A glutamate sits near the middle of this site on a DOMON-like domain-containing protein from Synechococcales, in a beta strand that continues through valine, histidine and phenylalanine. The binder facing it is a 124-residue nanobody, whose three binding loops are called CDR1, CDR2 and CDR3.

Target sequence: MGRHPVMVRQVCPLIPFDHAQCPAVFATAEFVWTEDAALELSFSLGPKLAESCVDGLLFNSTKEENTSQRQDNLWKHTCFEAFLARPGDEGYWEVNIAPNGDWNLYQFSSYRTGGMAEPLAEPPEVHFSFERVGCRCTIQIPLQPWWPHAEIPEIALSMVLEDRSKCLSYWALSHPADKPDFHDRRGFLRW

Starting nanobody: QVQLVESGGGMVQPGGSLRLSCAASGFTFSRAIMAWVRRAPGKGPEWVSTIGSITNNPYYADSVKGRFTISRDNAKNTLYLQMNSLKPEDTALYYCARAAGGVIYFTLEGLKYWGQGTQVTVSS

Folding the sequences together gives this model.
Amino acid sequence: MGRHPVMVRQVCPLIPFDHAQCPAVFATAEFVWTEDAALELSFSLGPKLAESCVDGLLFNSTKEENTSQRQDNLWKHTCFEAFLARPGDEGYWEVNIAPNGDWNLYQFSSYRTGGMAEPLAEPPEVHFSFERVGCRCTIQIPLQPWWPHAEIPEIALSMVLEDRSKCLSYWALSHPADKPDFHDRRGFLRW
Amino acid sequence: QVQLVESGGGMVQPGGSLRLSCAASGFTFSRAIMAWVRRAPGKGPEWVSTIGSITNNPYYADSVKGRFTISRDNAKNTLYLQMNSLKPEDTALYYCARAAGGVIYFTLEGLKYWGQGTQVTVSS
């Protein structure tokens, strides 16, 4: 068998923080948890308007001889993100993935505290492509050995989109705070 | 030193089957994204299939979907391609390839290490 059983699959819309000043796109994220403690994510963008697509966004995606690198500050540009926490724990991990495959993984001991690169993280597998009118980024994240066994994480899914004017918009499952704040535990899905 | 050695090619009639193997050494096979590429006579190389290393998700070119199955055996450091319902258009030199990093492309991009290839000929 080339693929392990799916334990959980969830498809969610992502909502812009400021719906009046954001790109005219629909955004969705898909979360898939398998028995092998791997996290599969899929982020999709499609146009809200029939004649428009993702043309107004900057992806900085490179398809030639690009070796993905672990990098800080990926969220300053278009970036796909996931947050993982054990139920009942204040600590969590933040995963950042750029369309070109650059990545990072941070461990926090509590809300925005610590924020250090996870030393046990292994590189994700990333595929980013433009579709006819939109785009898709699929990501597979190895969880061993840094993720504790067996529990499905409480998870938040989000993205930052940079437009041609260099403005950032913030997209998440929900926005419980008065500012864009992907770290807010109230925005995590529970199982 | 990365080494990729393909085998299992041969001559087969249309509708027949072949199973290609690729023996890998010189790198941690279980952590590598692996692919099959082919070069038909008089044509440039064409991506056929890729398999990931984390969940072993397979990916296929449209021309081979439903007929070819990529797989890997990490204990034996071996990549496989099961080819069924072969057509004359599948005649090509088939290469095993390894990606340079963690990005999967549905093209030849990022495929840095290639074997010497094994010939598959589909003809009456």
């Amino acid at each position: 068998m080339g693929r392990h059983p799916v334990m959980v699959r969830q498809v969610c819309p992502l909502i812009p923080f400021d719906h009046a000043q954001c790109p005219a796109v629909f955004a969705t994220a898909e979360f898939v948890w398998t028995e092998d403690a791997a996290l599969e994510l899929s982020f999709s963008l499609g146009p809200k308007l029939a004649e428009s697509c993702v043309d107004g966004l900057l992806f900085n995606s490179t398809k030639e001889e690009n070796t993905s690198q672990r990098q800080d500050n990926l969220w300053k540009h278009t970036c796909f993100e996931a947050f993982l926490a054990r139920p009942g724990d204040e600590g969590y991990w933040e995963v950042n993935i750029a369309p070109n495959g650059d990545w990072n993984l941070y461990q926090f001991s509590s809300y925005r505290t610590g924020g250090m690169a996870e030393p046990l993280a292994e590189p994700p597998e990333v595929h980013f492509s433009f579709e006819r009118v939109g785009c898709r980024c699929t990501i597979q994240i190895p969880l061993q050995p840094w993720w504790p066994h067996a529990e499905i994480p409480e998870i938040a899914l989000s993205m930052v989109l940079e437009d041609r004017s260099k403005c950032l918009s913030y997209w998440a499952l929900s926005h419980p705070a008065d500012k864009p704040d992907f770290h807010d535990r109230r925005g995590f899905l529970r199982w | 030193q990365v080494q990729l050695v393909e085998s299992g090619g041969g001559m087969v009639q249309p509708g027949g089957s072949l199973r290609l193997s690729c023996a890998a050494s010189g790198f941690t096979f279980s952590r590598a994204i692996m692919a099959w590429v082919r070069r038909a006579p008089g044509k440039g190389p064409e991506w056929v299939s890729t398999i990931g290393s984390i969940t072993n998700n397979p990916y296929y070119a449209d021309s081979v979907k439903g007929r070819f199955t990529i797989s890997r055996d990490n204990a034996k450091n071996t990549l496989y391609l099961q080819m069924n319902s072969l057509k004359p258009e599948d005649t090509a030199l088939y290469y095993c390839a390894r990606a340079a990093g963690g990005v999967i492309y549905f093209t030849l991009e990022g495929l840095k290490y290639w074997g010497q290839g094994t010939q598959v000929t589909v003809s009456s």

Every structure and every effect on binding described here comes from a model's predictions, with nothing measured. Residues are numbered sequentially along each chain, without an antibody numbering scheme. Each trial alters the current lead, meaning the best design so far, and is judged against it.

## Trial 1: Val103Ala

The nanobody's Val103, in CDR3, only grazes the target's Ser68, Asn100, Gly101 and Val126. What does Val103Ala do?

It is expected to reduce affinity, so the starting design remains the current lead. The model cannot place the variant with confidence. Even light contacts may matter if valine's branched side chain fills space that alanine leaves empty.

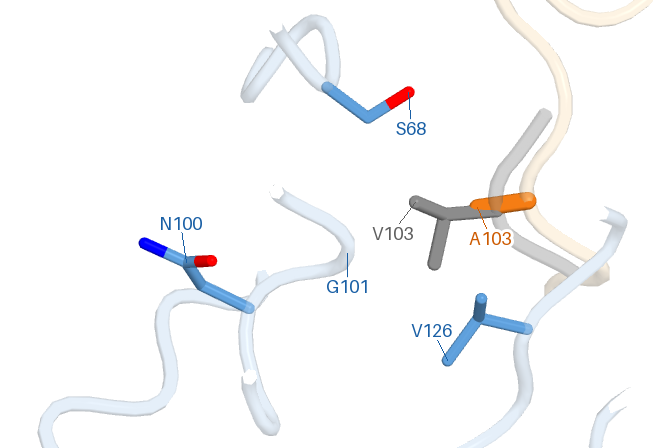
Val103Ala is overlaid on the earlier pose near target Ser68, Asn100, Gly101 and Val126, with the old side chain gray, the new one orange and target residues blue. Each close-up shows one of several predicted models, with close polar atoms joined by dashes; the description keeps to bonds found in a majority of the models.

## Trial 2: Arg31Lys + Ser53Tyr

Arg31 in CDR1 forms a salt bridge with target Glu122, while Ser53 in CDR2 hydrogen-bonds to target Glu125 through both backbone and side chain. How does Arg31Lys + Ser53Tyr fare?

The pair is expected to reduce affinity and is dropped. No reliable complex emerges. Tyrosine may be too long to reproduce serine's hydrogen bonding, but neither substitution can be blamed individually.

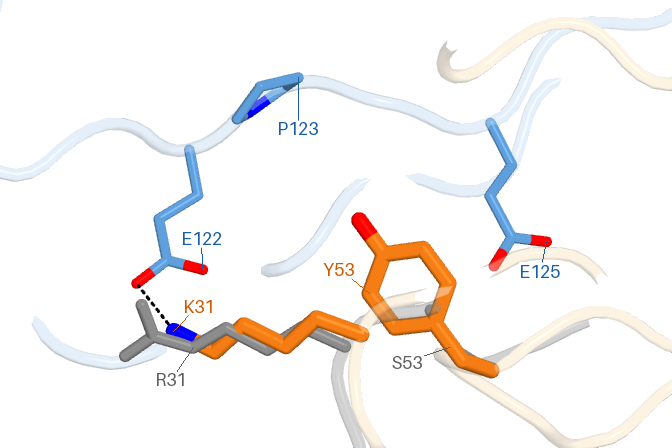
Arg31Lys + Ser53Tyr is shown with target Glu122, Pro123 and Glu125.

## Trial 3: Gly52Arg

What follows from Gly52Arg, at a CDR2 glycine that just brushes target Glu125?

Reduced affinity is expected, and glycine stays. The variant's placement is uncertain. Although arginine complements glutamate in charge, there may be no room for a long side chain here.

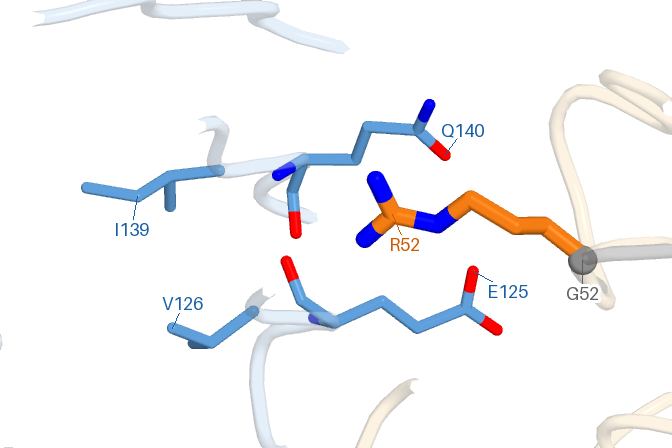
Gly52Arg is overlaid on the earlier pose beside target Glu125, Val126, Ile139 and Gln140.

## Trial 4: Glu109Tyr

Glu109 in CDR3 rests against target Lys63. Does Glu109Tyr change the prediction?

Yes, it is expected to reduce affinity and is set aside. The model finds no convincing arrangement, possibly because removing the negative charge costs an attraction to the lysine.

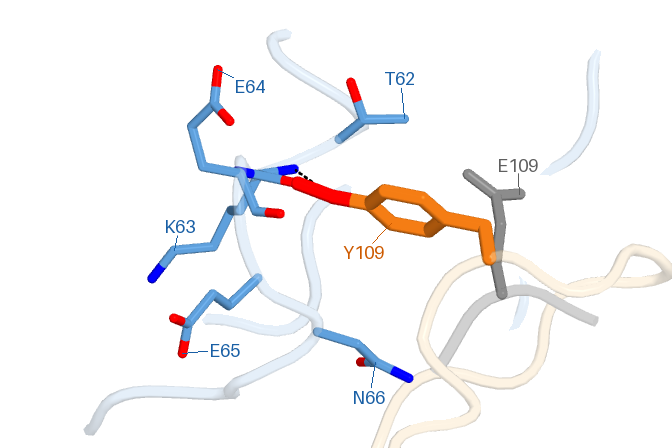
Glu109Tyr appears beside the target stretch from Thr62 to Asn66.

## Trial 5: Thr55Asp

Thr55 in CDR2 lies against target Glu40 and hydrogen-bonds to target Gln140. What is the effect of Thr55Asp?

Aspartate is expected to reduce affinity, leaving the current lead unchanged. Its contacts cannot be assigned reliably, but repulsion between its carboxylate and that of Glu40 is a plausible cause.

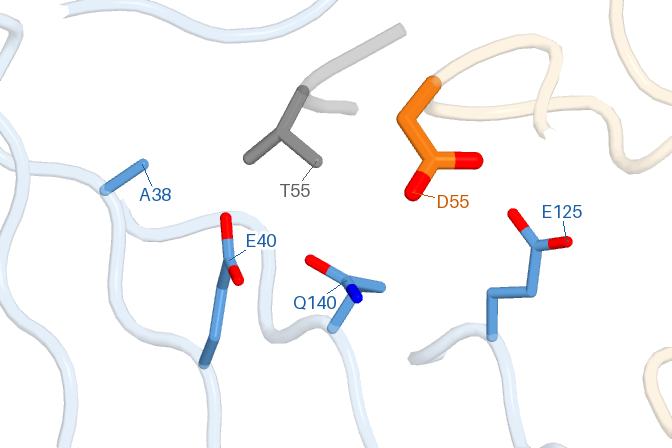
Thr55Asp is shown among target Ala38, Glu40, Glu125 and Gln140.

## Trial 6: Ile104Asn

Ile104 in CDR3 makes a backbone-to-backbone hydrogen bond with target Val126 and leans on target His127. How does Ile104Asn compare?

It is expected to reduce affinity and is not kept. The nanobody no longer settles into a clear position. A polar side chain may support this backbone pairing less well than a hydrophobic one.

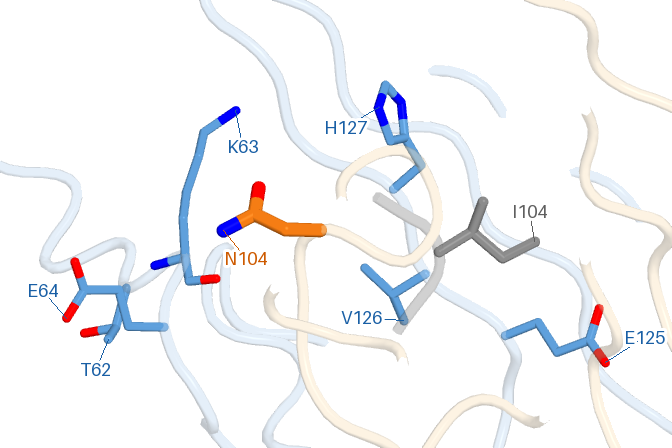
Ile104Asn is overlaid on the earlier pose near target Lys63, Glu125, Val126 and His127.

## Trial 7: Ile104Tyr

What if the same isoleucine, bonded to target Val126 and touching His127, undergoes Ile104Tyr instead?

This too is expected to reduce affinity, so isoleucine remains. Tyrosine brings both a ring and a polar hydroxyl, and without a dependable structure the contacts cannot explain the result.

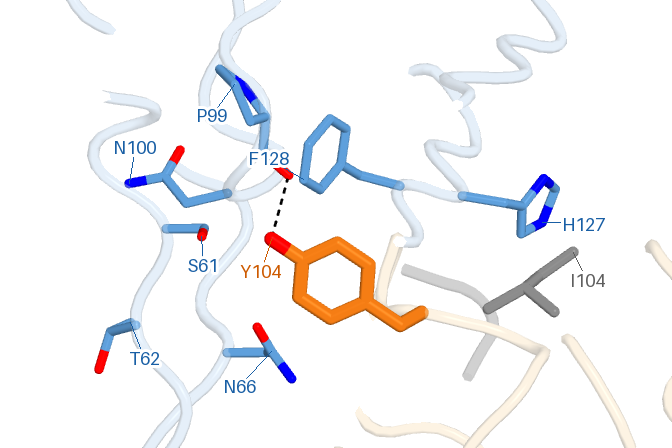
Ile104Tyr is drawn with target Ser61, Asn66, Pro99, His127 and Phe128.

## Trial 8: Ile33Arg

Ile33 in CDR1 sits against target Glu125. What comes of placing a positive charge there with Ile33Arg?

The expected result is reduced affinity, and the substitution is discarded. No trustworthy binding mode appears. Isoleucine's compact packing may be worth more here than a possible salt bridge.

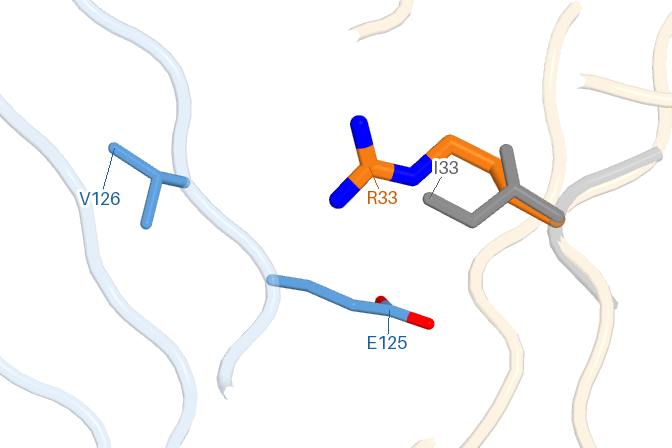
Ile33Arg is overlaid on the earlier pose next to target Glu125 and Val126.

## Trial 9: Gly102Arg

Gly102 in CDR3 pairs its backbone with that of target Val126. How does the design respond to Gly102Arg?

The substitution is expected to enhance affinity, and this variant becomes the current lead. Arg102 keeps the backbone bond, lies along target Pro123 and Glu125, and forms a salt bridge with the latter. The neighboring Val103 gains a backbone hydrogen bond to target Asn66. Unlike positions 33 and 52, this one apparently lets arginine reach the acidic surface without disturbing the fit.

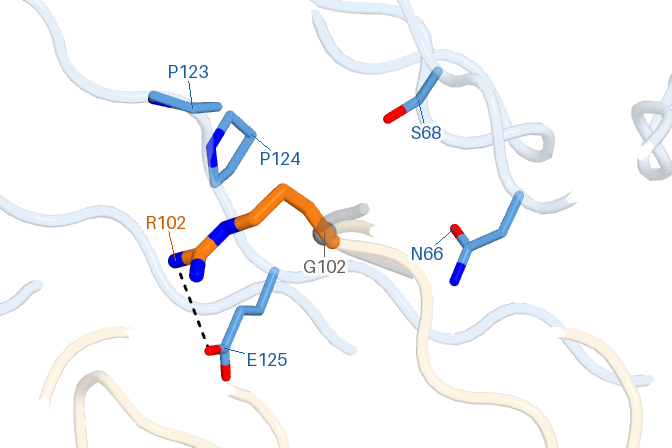
Gly102Arg is shown with target Asn66, Ser68, Pro123, Pro124 and Glu125.

## Trial 10: Ile54Lys + Phe106Asn

Ile54 in CDR2 nestles among target Pro124, Glu125, Gln140 and Pro142, and Phe106 in CDR3 contacts target His127. What does Ile54Lys + Phe106Asn bring?

Together they are expected to reduce affinity greatly, and neither is carried forward. The model cannot settle on a complex. Losing hydrophobic packing in two loops is a likely reason, though this trial cannot divide the cost between them.

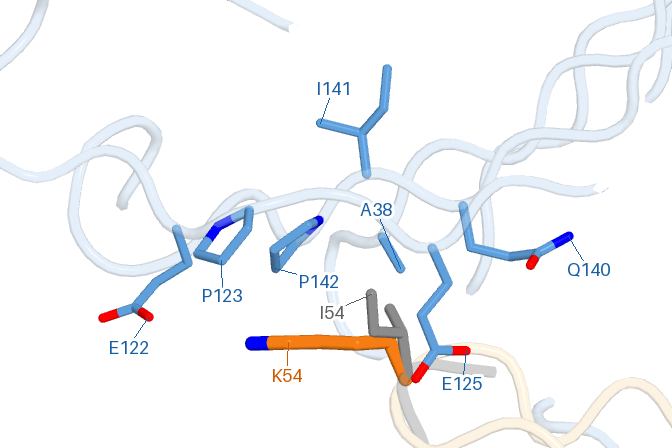
Ile54Lys is overlaid on the earlier pose among target Ala38, Glu125, Gln140 and Pro142.

## Trial 11: Asn56Tyr

Asn56 in CDR2 makes only glancing contact with target Met1 and Gly2. Does Asn56Tyr matter?

Expected affinity is essentially unchanged, so the current lead keeps asparagine. Tyrosine does pack against target Met1, Gly2 and His4, but chain ends are often mobile, and contact with this one may be worth little.

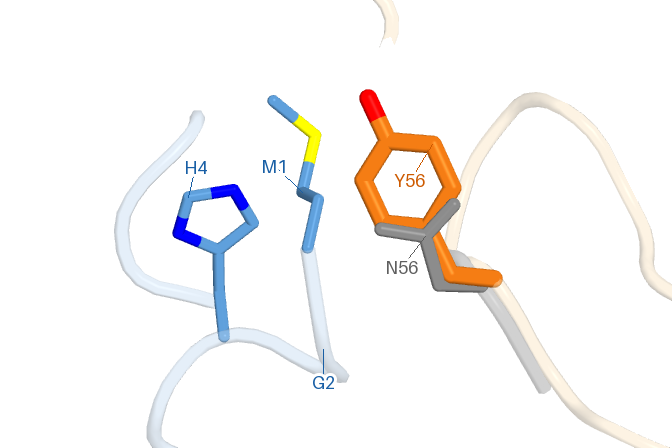
Asn56Tyr appears beside target Met1, Gly2 and His4.

## Trial 12: Thr55Leu + Asn57Thr

In the current lead's CDR2, Thr55 touches target Glu40 and Gln140, and Asn57 hydrogen-bonds to Glu40. Where does Thr55Leu + Asn57Thr leave the design?

A large enhancement of affinity is expected, and both substitutions join the current lead. Leu55 retains threonine's neighbors and also reaches target Ala38, while Thr57 hydrogen-bonds to Gln140. Broader nonpolar packing, the rearranged hydrogen bond or both could be responsible, since neither change is tested alone.

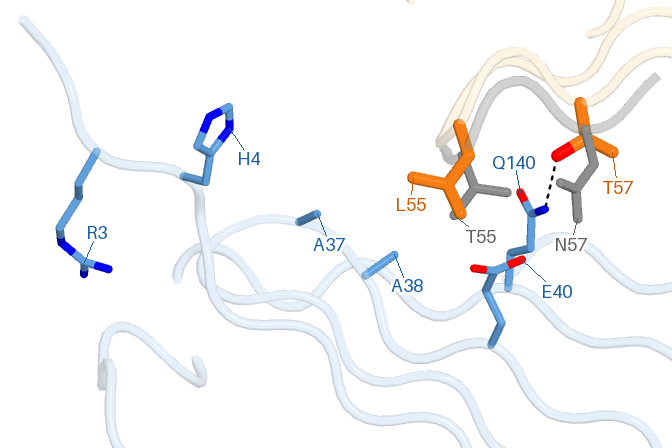
Thr55Leu + Asn57Thr is shown with target Arg3, His4, Ala38, Glu40 and Gln140.

## Trial 13: Ile54Asn

The nanobody's Ile54 still lies among target Pro124, Glu125, Gln140 and Pro142. What happens with Ile54Asn, a polar replacement of roughly similar size?

It is expected to reduce affinity sharply and is rejected. No well-defined complex is predicted. The proline rings offer nonpolar surface, which probably suits isoleucine much better than an amide that needs hydrogen-bond partners.

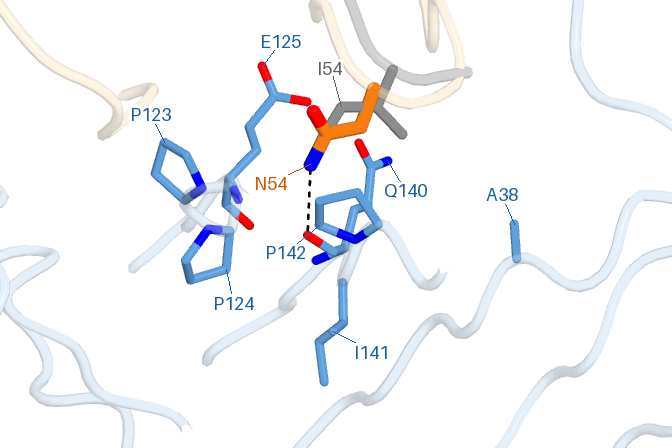
Ile54Asn is drawn among target Pro124, Glu125, Gln140 and Pro142.

## Trial 14: Ile104Phe

The one steady contact of Ile104 in CDR3 is now its backbone bond to target Val126. How does Ile104Phe fare?

Phenylalanine is expected to enhance affinity and enters the current lead. Its backbone pairs with both Val126 and Phe128 of the target. The nanobody's Ile33 and Tyr59 gain packing against target His127, and its Thr57 switches hydrogen-bond partner from Gln140 to Glu40. Meanwhile, Arg31 loses its salt bridge to target Glu122, and Ile54 leaves target Pro124.

The ring may help indirectly, by seating CDR3 along the strand. The contrast with asparagine and tyrosine suggests a preference for fully nonpolar side chains, although those trials used an earlier design.

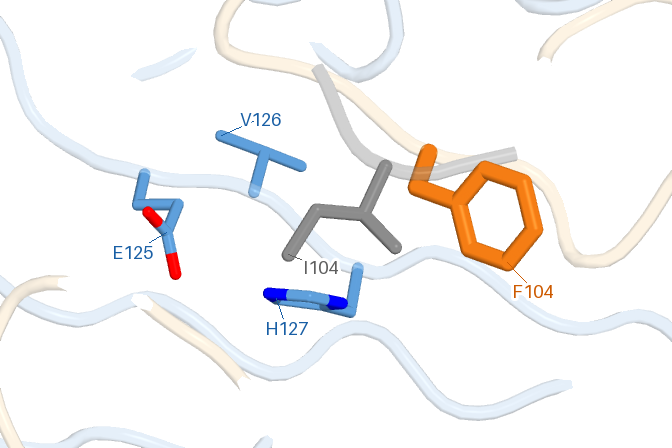
Ile104Phe is shown beside target Glu125, Val126 and His127.

## Trial 15: Thr50Tyr

Thr50 in CDR2 scarcely reaches target His127. What does the larger side chain of Thr50Tyr do?

It is expected to reduce affinity substantially, so threonine stays. Tyr50 finds no lasting contact with the target. Among other shifts, target His127 loses the nanobody's Ile33 and gains Phe104, and Tyr59 loses a hydrogen bond to target Gln140. The added bulk seems to unsettle its neighbors.

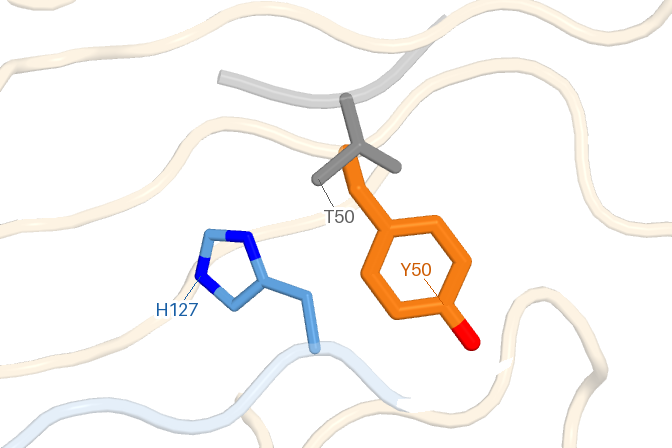
Thr50Tyr appears with target His127.

## Trial 16: Ile33Leu + Tyr105Val

Ile33 in CDR1 touches target Glu125 and His127. Tyr105 in CDR3 hydrogen-bonds to the target backbone at Ser61 and Pro99 and rests against Ser61 and Phe128. What is the outcome of Ile33Leu + Tyr105Val?

Greatly reduced affinity is expected, and the current lead stands. Leu33 keeps only Glu125, while Val105 trades all of tyrosine's contacts for packing against target Asn66. Elsewhere, the nanobody's Thr57 and Tyr59 lose hydrogen bonds, though Arg31 regains its salt bridge. Tyrosine's reach and hydroxyl may be missed, but the altered branching at position 33 could also contribute.

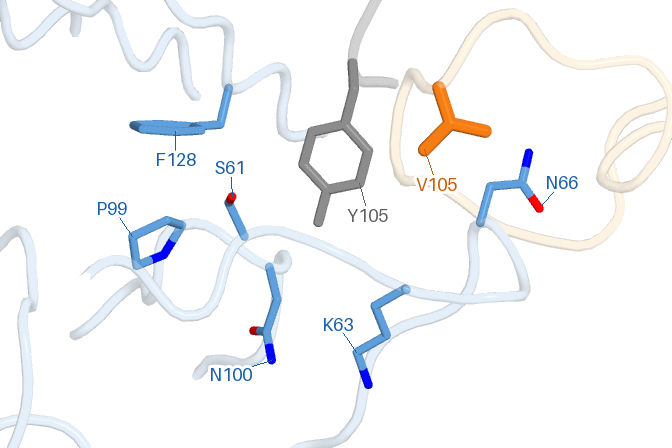
Tyr105Val is shown with target Ser61, Asn66, Pro99 and Phe128.

## Trial 17: Phe106Asn

Phe106 in CDR3 now covers target His127, Phe128 and Ser129. What does Phe106Asn do on its own?

This single substitution is expected to reduce affinity severely and is not adopted. The model gives no dependable placement. A small amide probably cannot replace the broad surface that the ring lays over the strand.

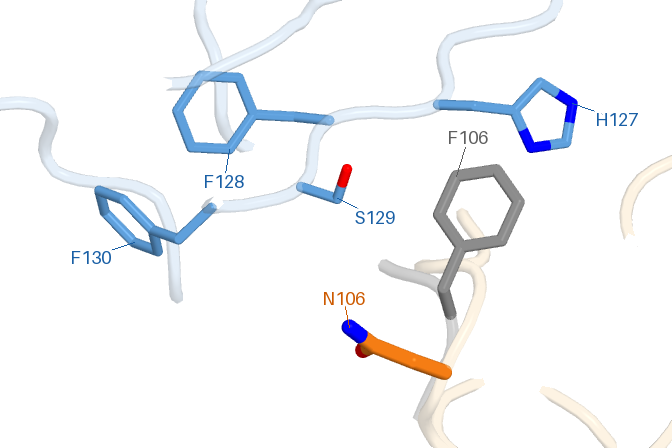
Phe106Asn is drawn beside target His127, Phe128, Ser129 and Phe130.

## Trial 18: Val103Asn

Val103 in CDR3 now fits against target Asn100 and Val126. How does Val103Asn compare?

A large reduction in affinity is expected, so valine is retained. Asn103 hydrogen-bonds to the backbone of Asn100 but loses valine's packing, and contacts around target His127 rearrange. The new bond probably fails to repay the cost of taking an amide out of water. Together with the alanine result, this suggests that both size and nonpolar character count.

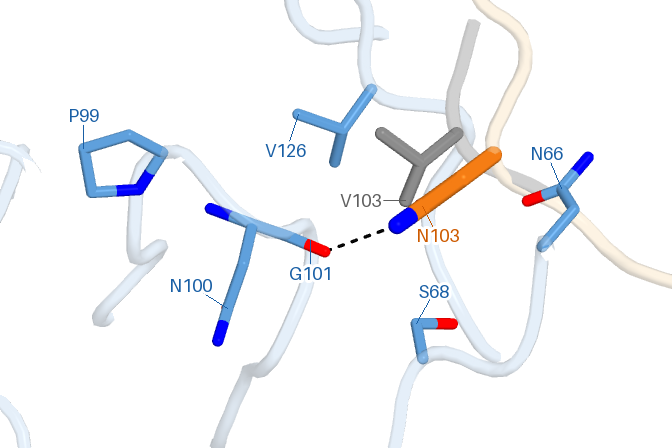
Val103Asn is shown among target Asn66, Ser68, Asn100, Gly101 and Val126.

## What the predictions favor

The best design overall carries Thr55Leu + Asn57Thr + Gly102Arg + Ile104Phe, a combination expected to enhance affinity greatly over the start.

Final nanobody: QVQLVESGGGMVQPGGSLRLSCAASGFTFSRAIMAWVRRAPGKGPEWVSTIGSILNTPYYADSVKGRFTISRDNAKNTLYLQMNSLKPEDTALYYCARAAGRVFYFTLEGLKYWGQGTQVTVSS

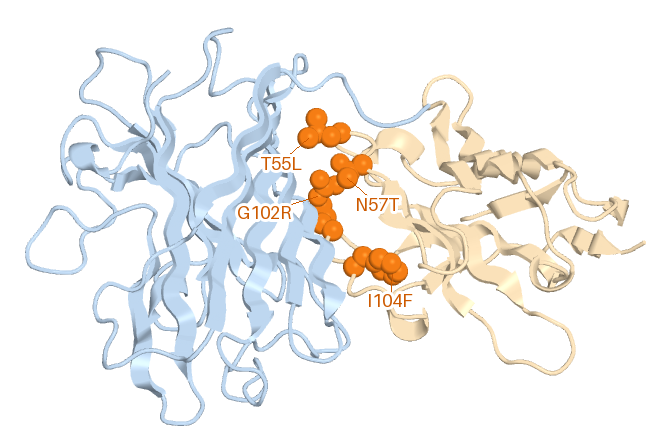
The whole final complex shows the target in pale blue and the nanobody in pale orange, with side chains that differ from the start as orange spheres.

The predictions favor a CDR3 that pairs its backbone, through positions 102 and 104, with target Val126 and Phe128. The preferred side chains are arginine at 102, valine at 103 and phenylalanine at 104 and 106. In the final complex, Arg102 packs against target Pro123 and hydrogen-bonds to its backbone, so its value may not depend on the earlier salt bridge. Tyr105 reaches the target backbone at Ser61 and Pro99, though its contribution is never isolated.

In CDR2, the favored pattern is hydrophobic Ile54 near target Pro142, with Leu55 and Thr57 as a pair around target Glu40 and Gln140. Small residues suit positions 50 and 52. The nanobody's Ser53 hydrogen-bonds to target Glu125, while its Ile33 and Tyr59 pack against target His127.

The predictions disfavor asparagine at the nonpolar positions 54, 103, 104 and 106, a negative charge at 55, tyrosine at 50 or 109, and arginine at 33 or 52. A nearby opposite charge or an extra contact appears to help only when the side chain also fits the surrounding packing.